# Fitting an antibody to the helical face of an LprI-like domain

A helical surface that intersperses acids and bases with aromatic and aliphatic side chains poses a problem of placement. A binder must cover the nonpolar patches while leaving each nearby charge either a partner or access to water. The target here was a lysozyme inhibitor LprI-like N-terminal domain-containing protein from Gammaproteobacteria, and the binder was an antibody Fv. All structures, and all gains or losses in binding, were computed rather than measured.

Target sequence: MYKYLLILSMLPFWAAASDEPINCEQAYTTMDMNTCSAMELKAAQTEMSRYLEASLNQQADDPEVVESIKTAQKDWHNYYTSHCHSVYEKWREGTIRGVMFTSCKTELTKQRTHELWKNFLTFMDDSEPVLPEPEVNQ

Starting design: VH: EVQLQQSGAELVKPGASVKLSCKASGYPIVFQDIYWVKQRPGQGPEWIGEIYAVNGVTKFNEKFKSKATLTVDKSSSTAYIQLSSLTSEDSAVYYCSSPSPKDPSVNSSGYWGQGTTLTVSS VL: DVVMTQTPKFLLVSAGDRVTITCKASQSIISSLAWYQQKPGQSPKLLIYYASMRHTGVPDRFTGSGYGTDFTFTISAVQAEDLAVYFCQQYNDDPWTFGGGTKLEIK

The predicted pose of the binder on its target:
Amino acid sequence: MYKYLLILSMLPFWAAASDEPINCEQAYTTMDMNTCSAMELKAAQTEMSRYLEASLNQQADDPEVVESIKTAQKDWHNYYTSHCHSVYEKWREGTIRGVMFTSCKTELTKQRTHELWKNFLTFMDDSEPVLPEPEVNQ
Amino acid sequence: EVQLQQSGAELVKPGASVKLSCKASGYPIVFQDIYWVKQRPGQGPEWIGEIYAVNGVTKFNEKFKSKATLTVDKSSSTAYIQLSSLTSEDSAVYYCSSPSPKDPSVNSSGYWGQGTTLTVSS
Amino acid sequence: DVVMTQTPKFLLVSAGDRVTITCKASQSIISSLAWYQQKPGQSPKLLIYYASMRHTGVPDRFTGSGYGTDFTFTISAVQAEDLAVYFCQQYNDDPWTFGGGTKLEIK
């Protein structure tokens, strides 16, 4: 241990500790789990947006298909909203209800991303998909 | 129908703090992200930050991280922004906004409050 | 920060004219772009999200397009009620940033 580390233990650690990212693979507290679940949801939503845009671009020459994908996305969003409200109501007695609500949204978002990929971004002849197969839990 | 009703105009002195409110009706605030936006005359709007109401998780534009504190009171369906150490540069209209629950418009603002004018005057 | 460069800053047009406004991002934002209308003395109103999807209740004369860095917003036949400032917003990268706005006036 350096002489400076003993002297600096009172000086520099407050700055470094405040900026450290949360280790979400080992989150134990409800507050850490809330933060990590919110981050995972945002990442899943960003990924879905990327696959939605790619799906619309793949079908750009057919306006009827483009509009049908947009309509399906809105209908899916209505389902996703009401379903995860039900999960929130189920968990009203628990301290992890925010995590459960947020995880519900993440799971449905990842499933929707996979559906977009499967139906609009793959080819029947086993050609390379437009985008990689997205991760789905289970 | 979602509505965001903001508190009235504020006139404050430099160095003070102020707390602005944003009350949600027509849809429970607990299910929403609430965004805060600063708009000064002659300048484009600036995103201050957001609060994920279900669990209170916040994210900030680094420019505002030491200036603004975001909170939600779920029981009154009200979000708050507290602005500290006010200067004349903080004089602006402050909006709360949120995504539309009926459109997949995540991270874009489908609903806006009417805005609160903050004037910081010596 | 992603800089959103919006042009033109001002338009004076006649009712029925086609209006085109552009936003250019300093780096790719994919399609994470919204367009807002702000009428005098009012709060912003969302018109377009995901670059091209109309928000519920927005008339068909408002369209958006673009991908990556170059985005276009069009009013196909301007009406007197469209007098407003229009601005874009990217929400791909933190912090989210806005264009400087385009003031639309109608003769």

Numbering runs sequentially along each chain. Binder residues are labelled heavy or light, and unlabelled residues belong to the target. Each round applied swaps to the best design so far, called the parent sequence.

## The surroundings of K42 and S49

Round 1 combined heavy Y52E + light S32D. The CDR-H2 tyrosine had packed against A38 and T102 and hydrogen-bonded to the latter, whereas the CDR-L1 serine had no lasting contact. With both swaps introduced, predicted affinity rose, and the pair entered the parent sequence. Heavy E52 only grazed A38 and K42, while light D32 formed a hydrogen bond to S49. The new bond, or an acid near K42, may have outweighed the lost packing, but the contributions could not be separated.

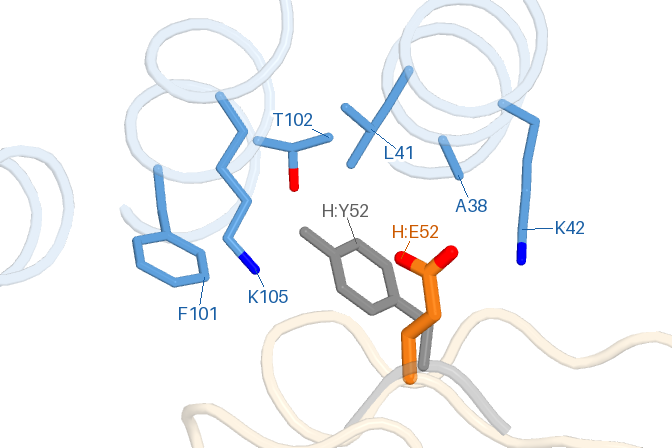
Heavy Y52E near A38, K42 and T102, with the old side chain gray, the new one orange and target residues blue. Here and below, any dashes link polar atoms that lie close in one sampled model; the text counts only contacts that most of the models share.

Round 2 made heavy P104G + light W96E. The CDR-H3 proline had rested on Q73, K74 and H77, and the CDR-L3 tryptophan had brushed K42. Modelled binding went up, and both swaps were carried forward. Heavy G104 merely skimmed H77, and light E96 had no steady partner. Heavy N107 moved its hydrogen bond from K42 to Q45, light Y91 gained a backbone hydrogen bond to K42, and heavy E50 lost its salt bridge to that lysine. Any benefit therefore seemed indirect, perhaps a resettling of the loops.

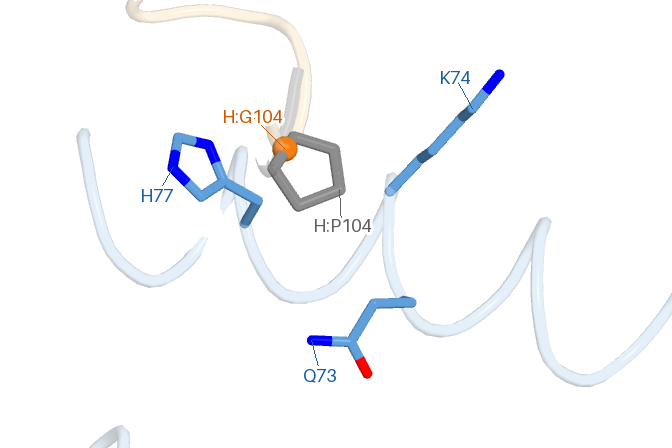
Heavy P104G beside Q73, K74 and H77.

## The aromatic patch and the helix from K70 to H77

Round 3 paired heavy F31W + light Y50K. The CDR-H1 phenylalanine had lain against H85, Y88 and F101, and the CDR-L2 tyrosine against S49 and L52. Relative to the parent sequence, predicted binding deteriorated sharply, and the pair was discarded. No reliable binding arrangement emerged. A larger ring might have crowded the aromatic patch, or a charge might have been unwelcome beside L52.

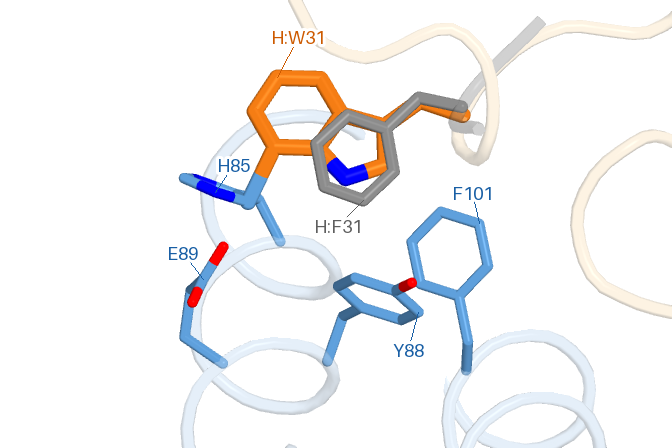
Heavy F31W with H85, Y88, E89 and F101.

Round 4 introduced heavy G104H + light M53E. The glycine had hardly reached H77, while the CDR-L2 methionine had packed along K70, Q73 and K74. These swaps were expected to weaken the complex greatly and were not kept. Heavy H104 packed on Q73, K74 and H77, and light E53 made a salt bridge with K70, but the backbone hydrogen bonds from light S52 to K70 and light R54 to K74 disappeared. Either the bulky histidine or the loss of methionine, which suits the nonpolar stems of lysines, could have unseated CDR-L2.

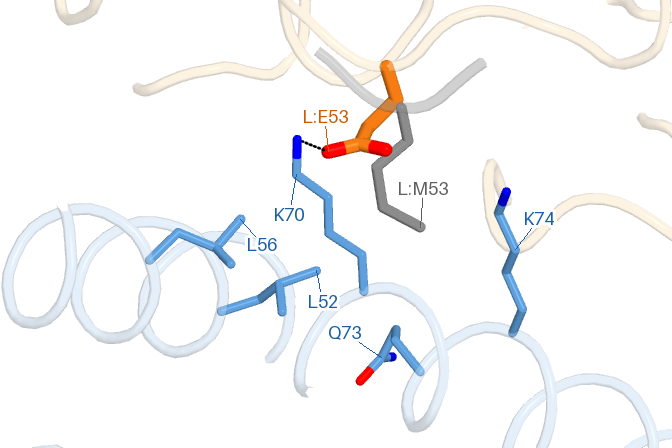
Light M53E near K70, Q73 and K74.

Round 5 changed the same lightly engaged glycine alone, with heavy G104T. Computed affinity held about steady, and the parent sequence retained glycine. Threonine likewise only brushed H77, suggesting that the position accepted a small side chain and did not depend on glycine's flexibility.

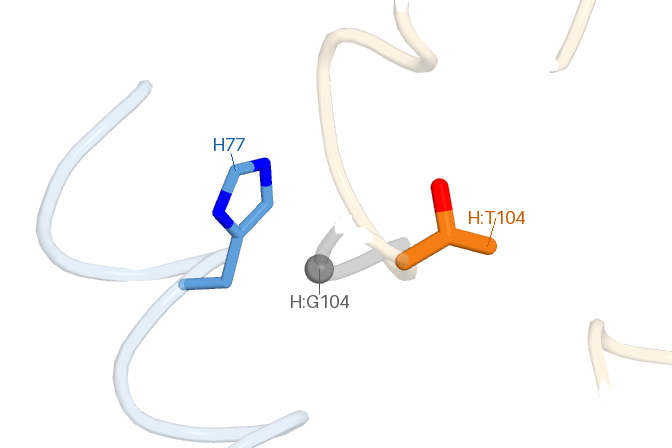
Heavy G104T next to H77.

## The light chain between S49 and K74

Round 6 joined light S31R + light Y91L. The CDR-L1 serine had packed on E53, and the CDR-L3 tyrosine had made a backbone hydrogen bond to K42. Predicted binding went down steeply, so neither swap survived. The antibody adopted a different pose, in which light R31 formed a salt bridge with E89 but also lay against the like-charged R92, and light L91 had no stable contact. Arginine might have seemed a natural partner for E53, but the pair apparently undermined the original fit.

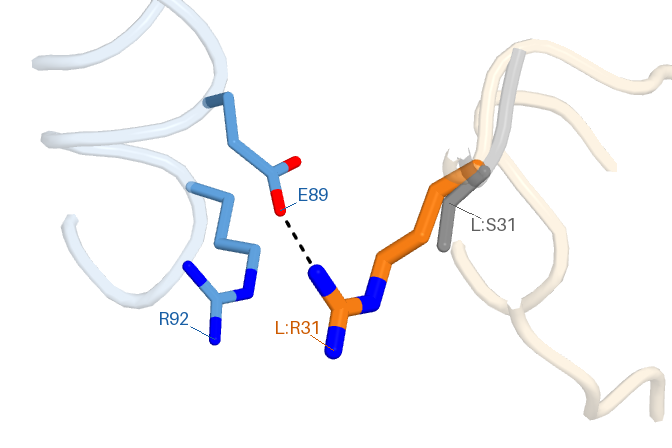
Light S31R near E89 and R92, with the old binder laid onto the new pose.

Round 7 comprised heavy D103E + light Y49Q. The CDR-H3 aspartate had made glancing contact with K74 and H77, and the framework tyrosine with K74. Against the parent sequence, modelled binding was far poorer, and the swaps were dropped. The complex could not be placed with confidence. Such faint contacts did not explain the loss, although either residue might have supported the neighbouring loops.

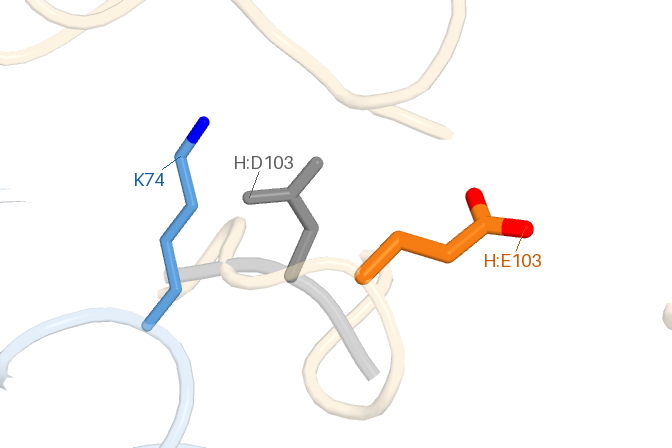
Heavy D103E beside K74.

Round 8 tested light Y50R alone, replacing the ring that covered S49 and L52. The swap was expected to weaken the complex severely and was set aside. Arginine still packed on both residues and hydrogen-bonded to S49, and light I30 reached E53. However, light S31 left E53, and the hydrogen bonds from heavy N107 to Q45 and light S52 to K70 were lost. In keeping with the earlier lysine variant, a flexible cation seemed a poor substitute for a flat ring on this partly nonpolar surface.

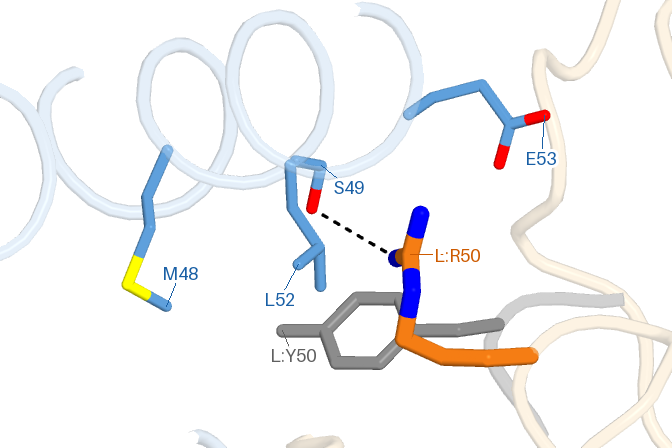
Light Y50R with M48, S49, L52 and E53.

Round 9 combined light S31E + light S52D. The first serine had touched E53, and the second, in CDR-L2, had made the backbone hydrogen bond to K70. With these acids in place, predicted affinity fell heavily, and the parent sequence stood. No dependable pose was found. Repulsion from E53 was one possibility, but since variants with either charge at light position 31 had fared badly, size may also have mattered. Neither had isolated that position.

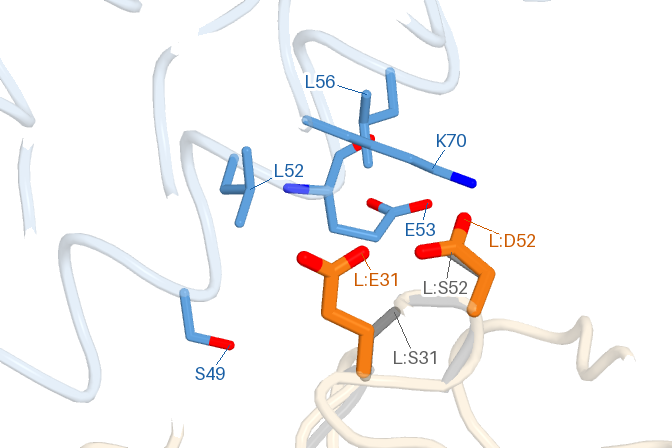
Light S31E + light S52D near S49, E53 and K70, with the variant laid onto the earlier design's pose.

## The heavy loops and their light-chain neighbours

Round 10 made heavy F31D, removing the ring from H85, Y88 and F101. Computed binding went down, and the swap was rejected. The aspartate packed on T81 and H85 and hydrogen-bonded to H85, but no longer reached Y88 or F101. Heavy Y27 and heavy P28 gained contacts with T81 and H85, respectively, while light S52 lost its bond to K70. These additions probably could not replace aromatic burial. Together with the tryptophan variant, this suggested a patch suited to phenylalanine's size and character.

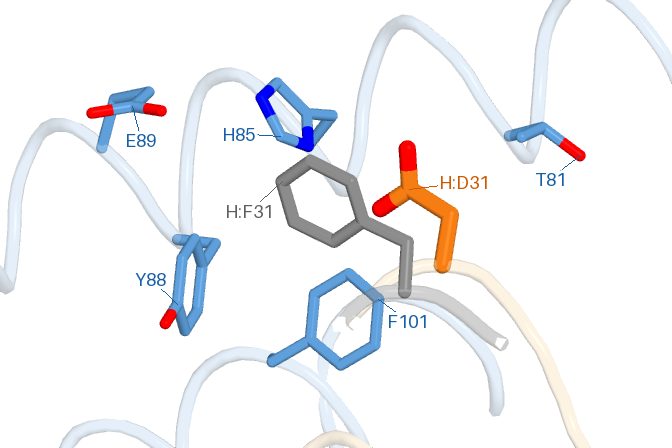
Heavy F31D among T81, H85, Y88 and F101.

Round 11 introduced heavy P99G at a CDR-H3 residue with no persistent target contact. Predicted binding deteriorated relative to the parent sequence, which kept its proline. Glycine made no contact either, yet heavy P101 lost its backbone hydrogen bond to T81, and heavy V106 and heavy N107 both released Q45. Heavy K65 gained a salt bridge with D19, while heavy K102 approached the like-charged K42. The proline had presumably held the loop in a productive shape.

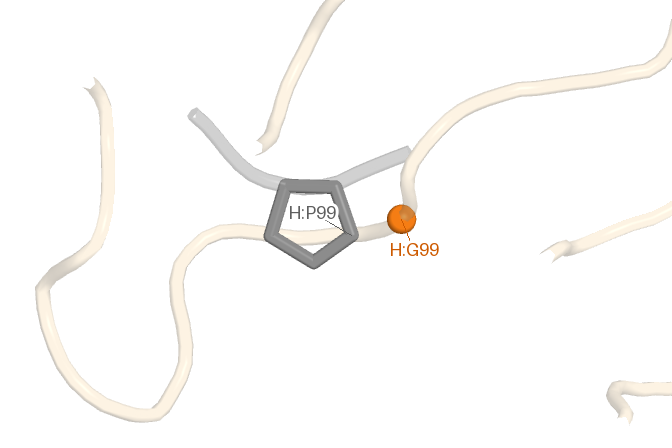
Heavy P99G, with the old binder laid onto the new pose and no target residue close enough to be drawn.

Round 12 paired heavy N107F + light Y50F. The CDR-H3 asparagine had hydrogen-bonded to Q45, and the tyrosine had covered S49 and L52. The pair was expected to weaken the complex and was not adopted. Heavy F107 packed on K42 and Q45, and light F50 kept the tyrosine's partners and added E53. Heavy E52 and heavy N55 gained hydrogen bonds to T102 and the G98 backbone, respectively, but light Y91 lost its bond to K42. Placing a nonpolar ring among polar groups may have been costly, though the missing tyrosine hydroxyl could also have contributed.

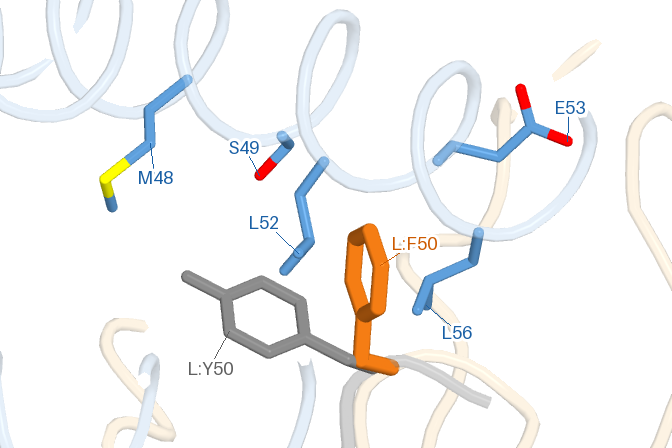
Light Y50F near S49, L52 and E53.

Round 13 applied light Y49D to the framework tyrosine that grazed K74. With aspartate introduced, modelled affinity fell drastically, and the swap was discarded. No credible pose remained, despite the prospect of pairing an acid with the lysine. As the glutamine variant had hinted, the ring probably served a structural role beyond its slight target contact.

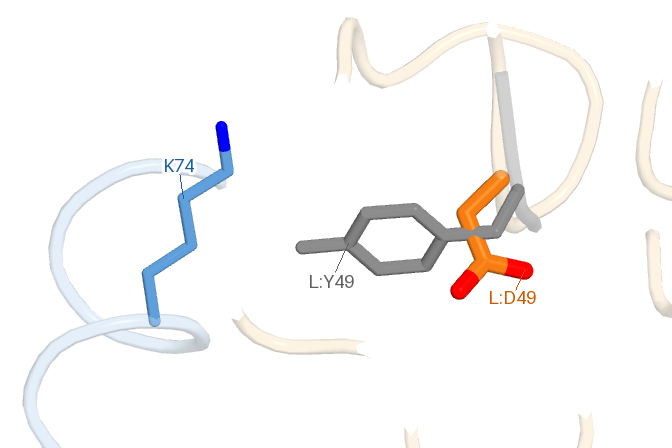
Light Y49D beside K74, with the variant laid onto the earlier design's pose.

Round 14 made heavy V106P in CDR-H3, where valine had packed on Q45. Predicted binding went up, and the variant became the parent sequence. Proline retained Q45 and also reached H77. Elsewhere, heavy N55 packed on G98 and hydrogen-bonded to its backbone, and light I30 met E53. The compact ring plausibly stiffened the loop while bridging the two helices.

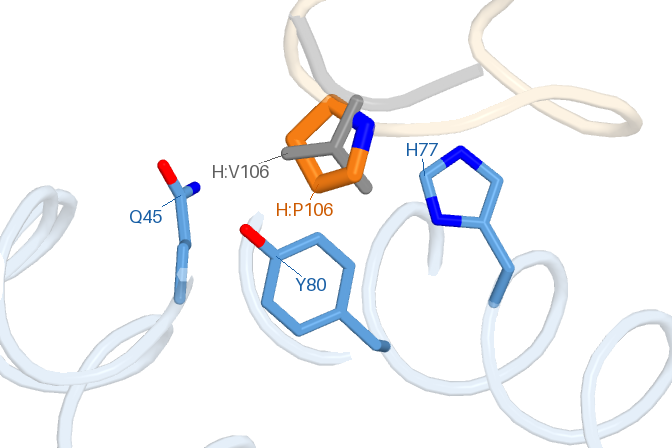
Heavy V106P with Q45, H77 and Y80.

## What the target asks of a binder

The best design carried heavy Y52E + P104G + V106P and light S32D + W96E. It was predicted to bind far better than the starting antibody, with a confidently modelled interface.

Final design: VH: EVQLQQSGAELVKPGASVKLSCKASGYPIVFQDIYWVKQRPGQGPEWIGEIEAVNGVTKFNEKFKSKATLTVDKSSSTAYIQLSSLTSEDSAVYYCSSPSPKDGSPNSSGYWGQGTTLTVSS VL: DVVMTQTPKFLLVSAGDRVTITCKASQSIISDLAWYQQKPGQSPKLLIYYASMRHTGVPDRFTGSGYGTDFTFTISAVQAEDLAVYFCQQYNDDPETFGGGTKLEIK

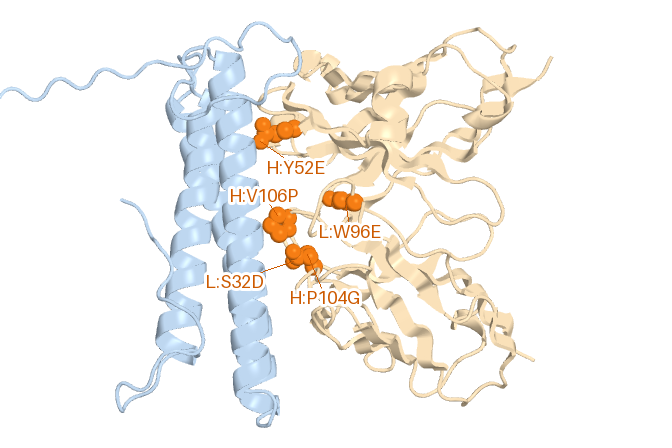
The whole final complex, with the target pale blue, the binder pale orange and side chains that differ from the start as orange spheres.

The predictions favored nonpolar cover for the patch formed by H85, Y88 and F101, supplied by heavy F31 with heavy V30 and heavy V54 alongside. In CDR-H3, they favored prolines at heavy positions 99 and 106, a small residue at 104, and asparagine at 107 facing Q45, with the loop's backbone bonding to H77 and T81.

On the light chain, the preferred arrangement kept tyrosines at positions 49 and 50, the latter against L52, a small neutral residue at 31 beside E53, and aspartate at 32 bonding to S49. Light M53 lay along K70 and K74, flanked by backbone hydrogen bonds to both. Several of these preferences rested on paired swaps and remained tentative.

The predictions argued against replacing heavy F31, light Y49 or light Y50 with charged residues, and against loosening the base of CDR-H3. New salt bridges did not compensate when the surrounding fit was disturbed.